# Covering a strand face and a greasy helix on a WD40 repeat protein

The target is a WD40 repeat domain-containing protein from *Draconibacterium*; the sequence used may be one domain of it. Domains of this family fold into rings of β-strands that often serve as docking surfaces for other proteins. The surface covered here has two parts. One is a patch of strands and loops near the end of the chain, where greasy side chains sit among small residues, serines and exposed backbone. The other is a short, mostly greasy helical stretch near its beginning, with aromatic rings on show.

Every structure here, and every verdict on binding, is computed from predicted models; nothing has been measured.

Target sequence: MNKIIAVILVTLTLFSYAQGDYKVKSFTTSGNHDAITILPDGKKFIAESSGSLDLWDIDSGKKVKTYTRSGSHNAIAVLPDGKRFIAESSGSLDLWDIDSGRKIRTYTKSGSHNAIAVLPDGKRFIAESSGSLDLWDIESGEKIRTYTKSGSHNAIAVLPDGKRFIAGSSGSLDLWNIE

The binder is a 63-residue minibinder made of three helices.

Starting binder sequence: SFKKKITSILIVQFLSQVAQNPEMSDEEVEKRVEQFKSFLKQNGLYDEDMFKQFLDILPEIRK

Structure prediction before any mutation:
Amino acid sequence: MNKIIAVILVTLTLFSYAQGDYKVKSFTTSGNHDAITILPDGKKFIAESSGSLDLWDIDSGKKVKTYTRSGSHNAIAVLPDGKRFIAESSGSLDLWDIDSGRKIRTYTKSGSHNAIAVLPDGKRFIAESSGSLDLWDIESGEKIRTYTKSGSHNAIAVLPDGKRFIAGSSGSLDLWNIE
Amino acid sequence: SFKKKITSILIVQFLSQVAQNPEMSDEEVEKRVEQFKSFLKQNGLYDEDMFKQFLDILPEIRK
């Protein structure tokens, strides 16, 4: 079982807050899982499994769609619209249409992207890129800002205010202003 | 190291959950912080320097 998935499940259990304690069901198959994200409807999730990037239905336990069967996918973030997601694919950082399964845009084809967080406005995202933290415009595809060019960032969370984000690395935890 | 990578992910997730629940009392947050510290120690994931940084950031995300 992928240690990152197990860690996420334990954290959710410790912090049960919305409707009491949640027990997250396991949908993992054999193999390693590098990234998972739940859609805003709470009914589907997107996960990587052994190079396959798939959409799953939580209640049925069935795979609904396969986006790609190859590569490494270390980070996934669903947009607030519930219709698109951003994923890393072997150095490529791509925007996907959930229903059609088509890749809409590629933001970059190089680097390593271990964390992605979409801002609440649904118009921008922050991604880690081989030590940098970059702010991107989703629709134009342009990089708006680089916050740092060093470090190895394993987690990014945008705060609900849409004005700050937390980034974690092996060496530091930092609170950043987006603007 | 791999342990520090996991610890940083857990800390960011904990901070995000606290930020998403601003109605939570200081007493409740303190209780959950102690539970989190114990969990990290029990699983060999506690890193003193990272936990100090976490404690420094925690009040800032509640402002």

In this first reference, binder helix 1 does most of the work. Its K4, K5, S8, I9, I11, V12 and L15 run along the target's strand patch, touching S170, N154, G168, A155, L173, A157 and I166. Further along, Q17 and V18 meet target F15, and A19 meets P160. Helix 2 adds R32 on F15 and F39 on V10. Helix 3 adds Q53, I57 and I61 on L173, L159 and I166, while the backbone of E60 hydrogen-bonds to R164.

## Step 1: A19→F with R32→M

This pair is predicted to bind much worse, and the reference stays. In the reference, binder A19 rests on target P160 and R32 lies against F15. The variant has no reliably placed complex, so its new contacts cannot be read. A likely reason is size: phenylalanine is far bulkier than the alanine it replaces beside P160. The two mutations are not separated, so R32→M may share the blame.

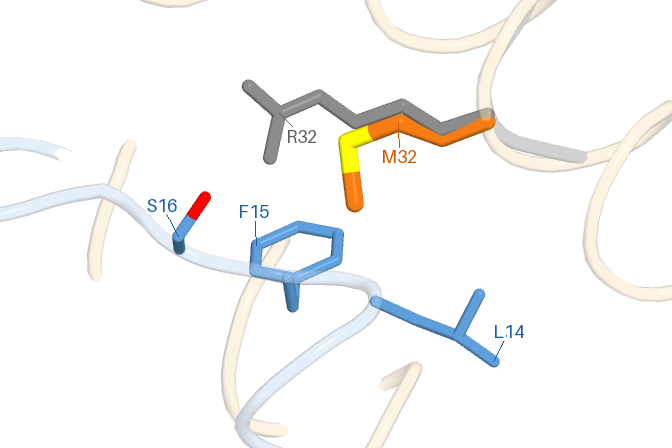
R32→M near target L14, F15 and S16, with the old side chain gray, the new one orange and the target's residues blue; the variant is laid onto the earlier design's pose. Each close-up shows one of several predicted models, with close polar atoms joined by dashes; a bond that most other predictions lack is treated as absent in the text.

## Step 2: K5→F

Alone, this mutation is expected to hurt badly, so the reference is unchanged. K5, on binder helix 1, packs against target N154, a polar residue. Phenylalanine swaps a long charged chain for a greasy ring, probably a poor partner for that asparagine. The model gives no dependable position for the ring.

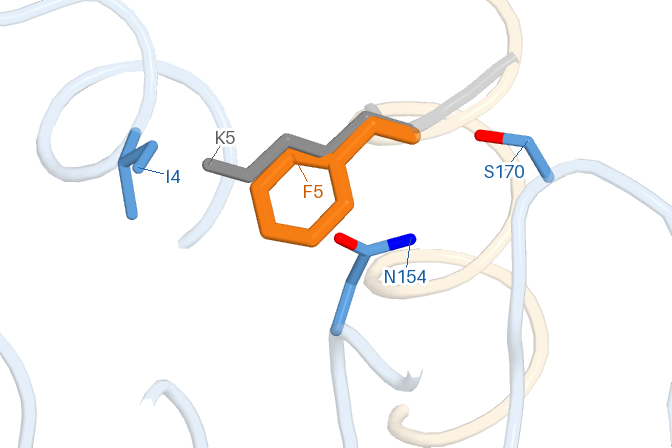
K5→F near target I4, N154 and S170, laid onto the earlier design's pose.

## Step 3: V12→A with Q17→N

The double mutant is predicted to bind far worse and is set aside. Binder V12 sits on target A155 and A157 in the strand patch, while Q17 reaches F15 on the helical stretch. Both replacements are shorter than the originals, so lost reach and greasy surface are a plausible cause. No trustworthy pose remains to show which loss matters more.

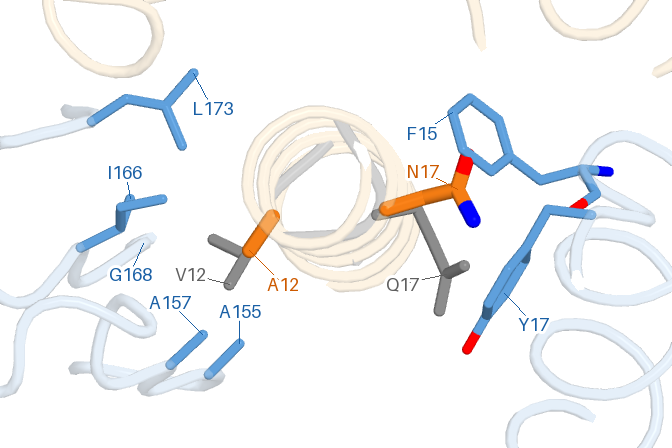
V12→A and Q17→N near target F15, Y17, A155, A157, I166, G168 and L173, laid onto the earlier design's pose.

## Step 4: A19→R with F39→G

Here too the predicted binding falls steeply, and the reference holds. A19 touches target P160; F39, on binder helix 2, packs on V10. Arginine brings bulk and charge to a spot filled by a small methyl group, while glycine removes the whole aromatic ring. Either could plausibly do harm, and the failed placement of the complex does not tell them apart.

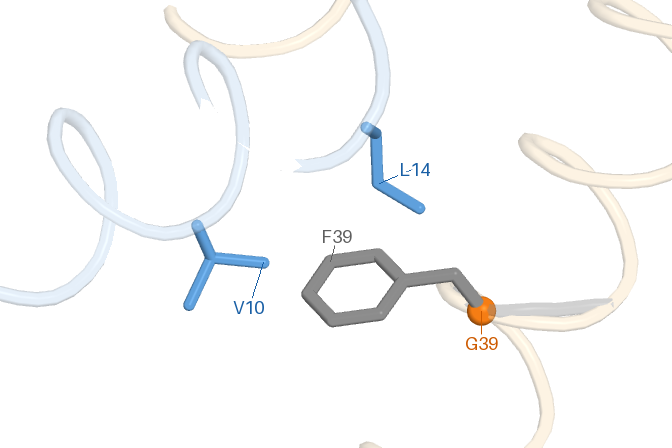
F39→G near target V10 and L14, laid onto the earlier design's pose.

## Step 5: Q20→T

This single mutation is expected to hurt a great deal; the reference stays. Q20, near the end of binder helix 1, only grazes target P160. Threonine is also polar but shorter, and the model finds no convincing pose for it. So slight a contact does not explain so large a drop.

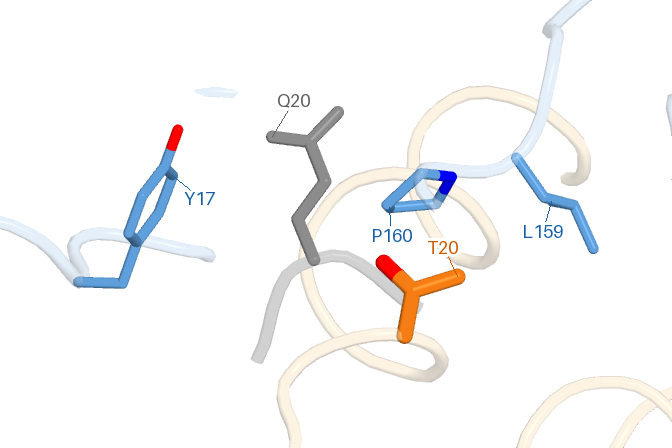
Q20→T near target Y17, L159 and P160, laid onto the earlier design's pose.

## Step 6: Q17→P with M50→W

The pair is predicted to bind far worse, leaving the reference in place. Q17 packs on target F15 from within binder helix 1, and M50, on helix 3, lightly brushes S169, S170 and L173. Proline commonly disrupts a helix, which is the likeliest problem, though the large tryptophan could contribute. The interface is not confidently modelled, so the two effects stay tangled.

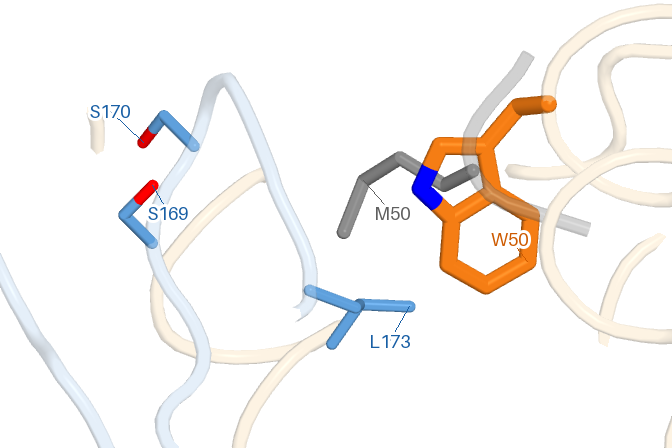
M50→W near target S169, S170 and L173, laid onto the earlier design's pose.

## Step 7: N21→Q

This mutation is predicted to bind worse, though not drastically so, and is not carried forward. N21 lies in the loop after binder helix 1 and makes only marginal contact with target F15. Glutamine keeps the same polar group on a longer chain. With no well-defined pose for the variant, the contacts leave the result unexplained.

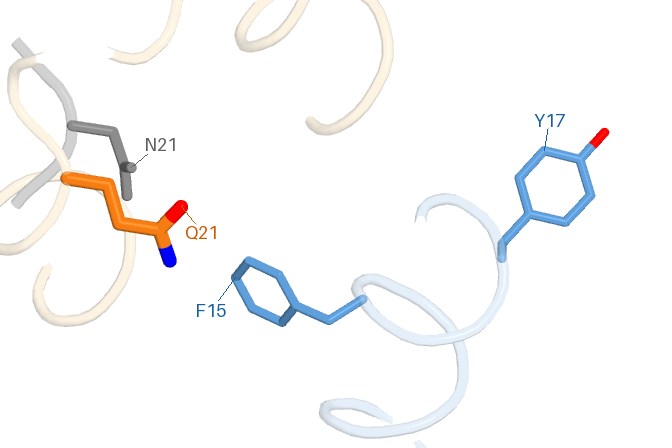
N21→Q near target F15 and Y17.

## Step 8: I61→R

The predicted loss is large, and the reference survives. I61, on binder helix 3, packs on target L159 and I166, both greasy. Arginine puts a positive charge where an uncharged, water-avoiding side chain had been, and target R164 is close by in sequence. That mismatch probably accounts for the failure to find a credible complex.

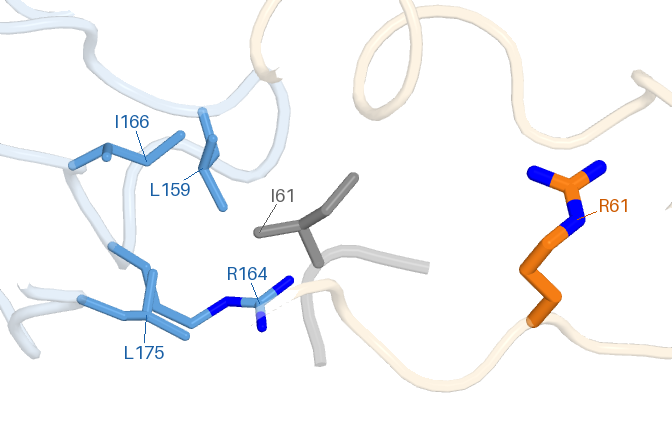
I61→R near target L159, R164, I166 and L175, laid onto the earlier design's pose.

## Step 9: N21→G

Glycine at this loop position is expected to hurt severely, so the reference remains. Binder N21 has little contact with target F15 to lose. Glycine has no side chain and makes a chain more flexible, so a less settled loop is one possible reason. The pose is too uncertain to confirm it.

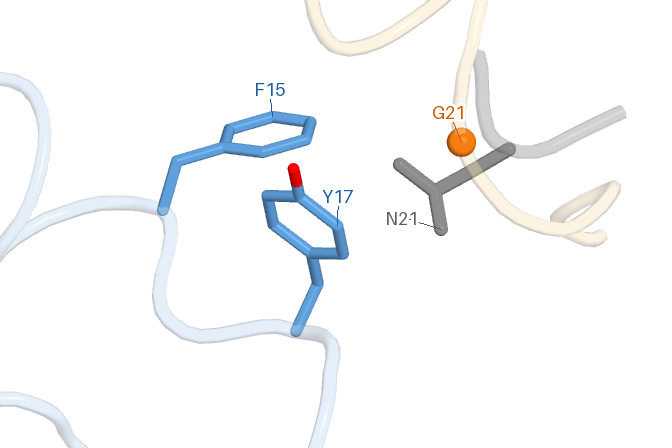
N21→G near target F15 and Y17, laid onto the earlier design's pose.

## Step 10: K5→L with I9→Y

Together these mutations are predicted to bind much worse, and neither is kept. Binder K5 packs on target N154, and I9, one turn along helix 1, touches N154 and A155. Leucine removes the positive charge beside the polar N154, while tyrosine adds a larger ring next to small A155. Both changes look unfavorable, but the model places neither reliably.

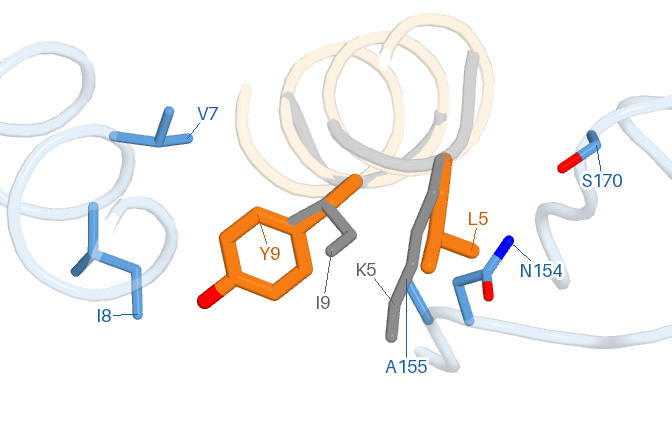
K5→L and I9→Y near target V7, I8, N154, A155 and S170, laid onto the earlier design's pose.

## Step 11: F2→K with I11→L

This pair is predicted to bind far better and becomes the new reference. Position 2 has no lasting contact with the target before or after. Position 11 packs on target L173 either way, as leucine is the same size as isoleucine but differently shaped. Elsewhere, binder M50 now packs on G171, and the side chain of Q53 trades its packing on L173 for a hydrogen bond to the backbone of G171. These gains fit the improvement, but credit cannot be divided between the two mutations.

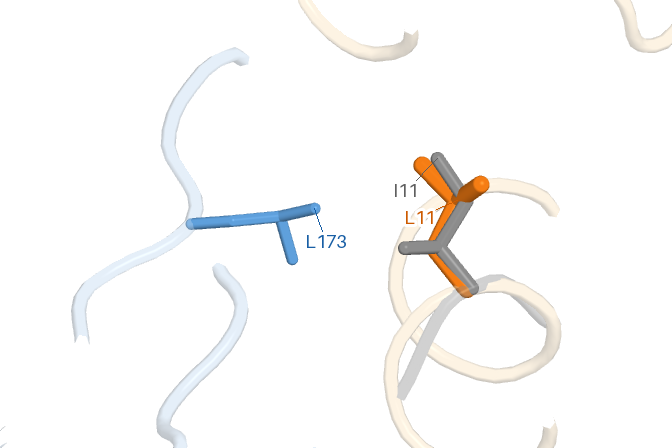
I11→L near target L173.

## Step 12: L11→M with Q20→H

Against the new reference, this pair is predicted to bind far worse and is dropped. M11 still packs on target L173, and H20 sits more firmly on P160 than Q20 did. Binder E60 and I61 even pick up packing on L175 and I166. The contacts therefore do not explain the loss, a reminder that more touching is not always better binding.

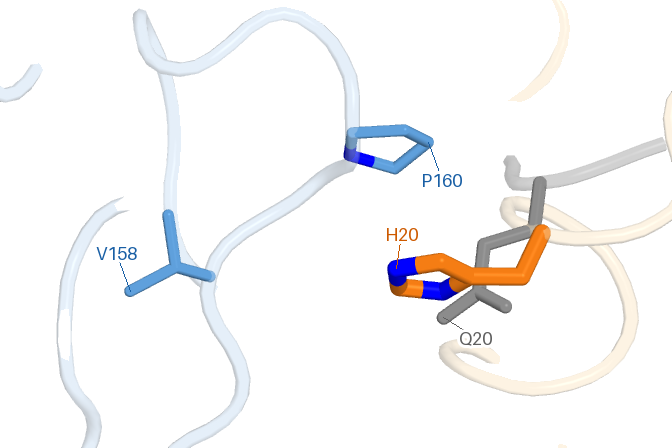
Q20→H near target V158 and P160.

## Step 13: K4→L

This lone mutation is predicted to bind better, and it is carried forward. Position 4, near the start of binder helix 1, packs on target S170 both before and after. S170 is uncharged, so the lysine's charge probably earns little there. On helix 3, M50 also gains packing on target S172 and L173.

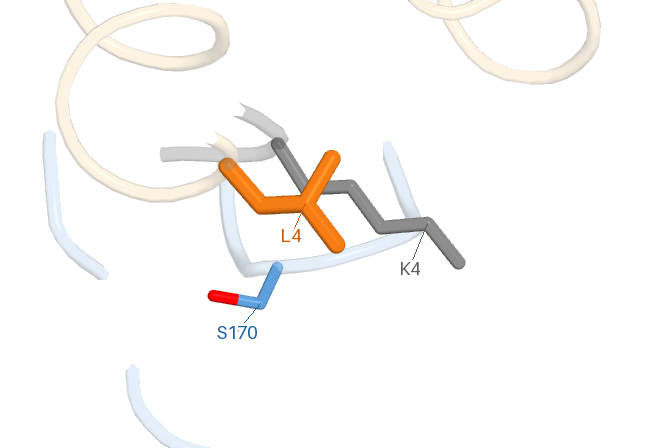
K4→L near target S170.

## Step 14: Q20→M with F36→N

The pair is expected to hurt, and the reference does not change. Q20 packs on target P160, but M20 hardly reaches it. On binder helix 2, F36 has a faint contact with L14, and asparagine has none. Helix 3 also loses M50's packing on G171 and Q53's hydrogen bond to that residue's backbone, though Q53 gains S172. These losses fit the decline without assigning it to either mutation.

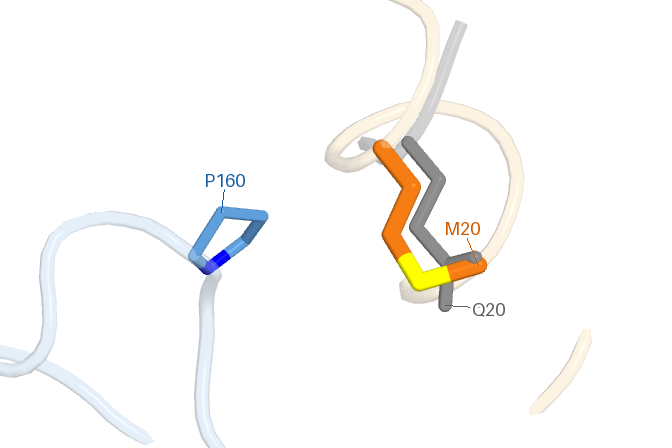
Q20→M near target P160.

## Step 15: I57→V with I61→F

Predicted binding collapses with this pair, so it goes no further. I57 packs on target L173 and D174, and I61 on L159. Both replacements stay greasy, so polarity is not the issue. Size may be: valine is smaller than isoleucine and phenylalanine bulkier. No firm pose is available to test that idea.

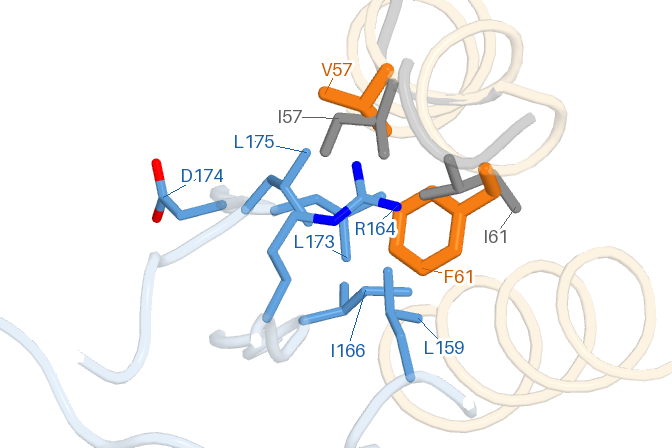
I57→V and I61→F near target L159, R164, I166, L173, D174 and L175, laid onto the earlier design's pose.

## Step 16: Q17→V with F36→L

This combination is predicted to bind worse, and the reference is retained. V17 packs on target L14, F15 and F27, where Q17 met only F15, and binder F14 gains L14. Against that, V12 loses its packing on A157, and position 36 exchanges one faint contact, with L14, for another, with V10. The tally does not account for the result.

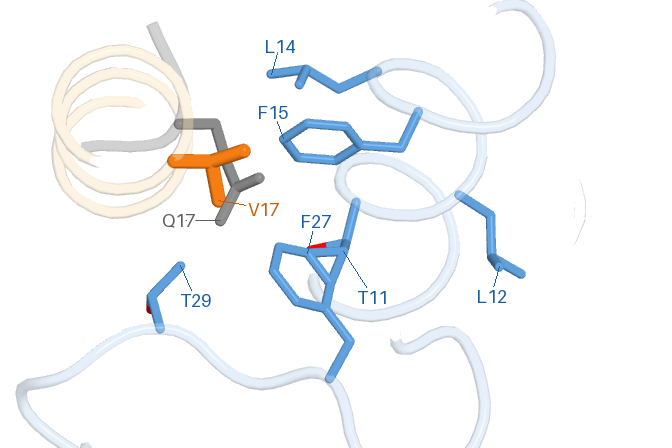
Q17→V near target T11, L12, L14, F15, F27 and T29.

## Step 17: L10→H with F39→Y

The pair is predicted to bind better and becomes the reference. L10 had packed on target V7 and F39 on V10; now H10 hydrogen-bonds to and packs on Y17, and Y39 packs on Y17 too. The binder shifts, with F14 moving from F15 to L14 and Y17, Q17 from F15 to L14, and V18 leaving F15. Polar aromatic side chains probably suit a tyrosine, which has both a ring and a hydroxyl, but the two mutations are not tested apart.

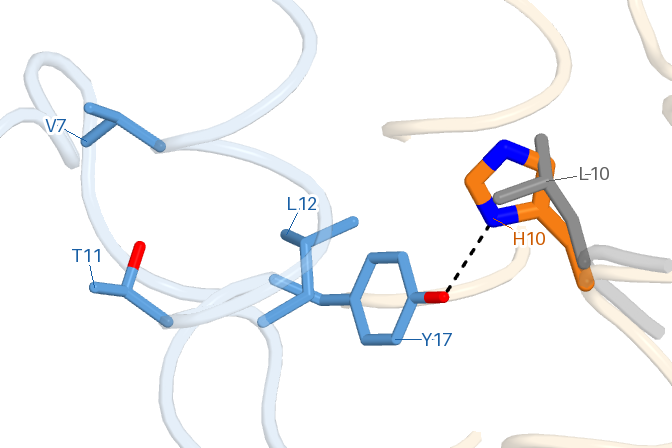
L10→H near target V7, T11, L12 and Y17.

## Step 18: L4→F with L15→M

This pair is predicted to bind far worse, and the reference stands. L4 packs on target S170 and L15 on I166. Phenylalanine is bulkier than leucine, and methionine is longer and more flexible, so either may fit less well. The model commits to no pose, and the two cannot be separated.

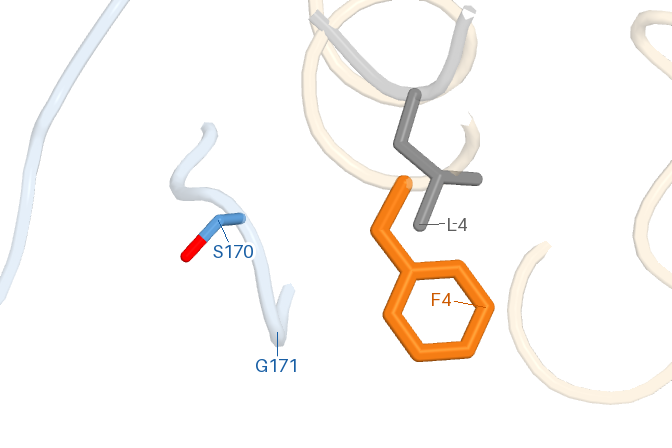
L4→F near target S170 and G171.

## The final design

The best design is the one from step 17, carrying F2→K, K4→L, L10→H, I11→L and F39→Y. It is predicted to bind far better than the start, with a confidently modelled interface.

Final binder sequence: SKKLKITSIHLVQFLSQVAQNPEMSDEEVEKRVEQFKSYLKQNGLYDEDMFKQFLDILPEIRK

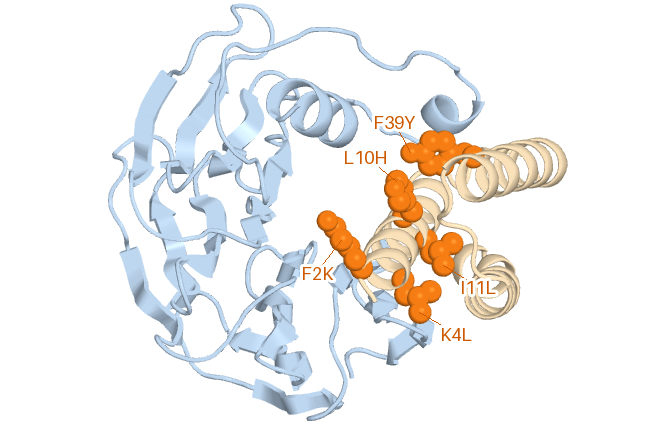
The whole final complex, with the target pale blue, the binder pale orange, and the side chains that differ from the start shown as orange spheres.

## What this target wants from a binder

On the strand patch, the predictions favor a mostly greasy helix 1: L4 over S170, L11 on L173, V12 on A155 to A157 and I166, and L15 on I166. K5 and S8 are the polar exceptions, both meeting N154. Replacing K5 with a greasy residue fails alone as phenylalanine, and again as leucine alongside I9→Y. Leucine beats lysine at position 4 on its own evidence; its advantage at position 11 comes only with F2→K.

Helix 3 appears to need I57 on L173 and D174 and I61 on L159. A charge at 61 is clearly disfavored, while phenylalanine there fails only together with I57→V. M50 and the side chain of Q53 support the loop around G171 and L173, Q53 by hydrogen bonds to their backbone.

Around target Y17, the predictions favor H10 and Y39 as a pair, with F14 and F36 packing nearby. Where helix 1 ends, caution pays: every replacement tried at Q17, A19, Q20 and N21 is predicted to hurt, though only Q20→T and the two N21 mutations are tested alone. Above all, the predictions advise against bulk beside small residues, charge on greasy ones, and judging a mutation by its number of contacts.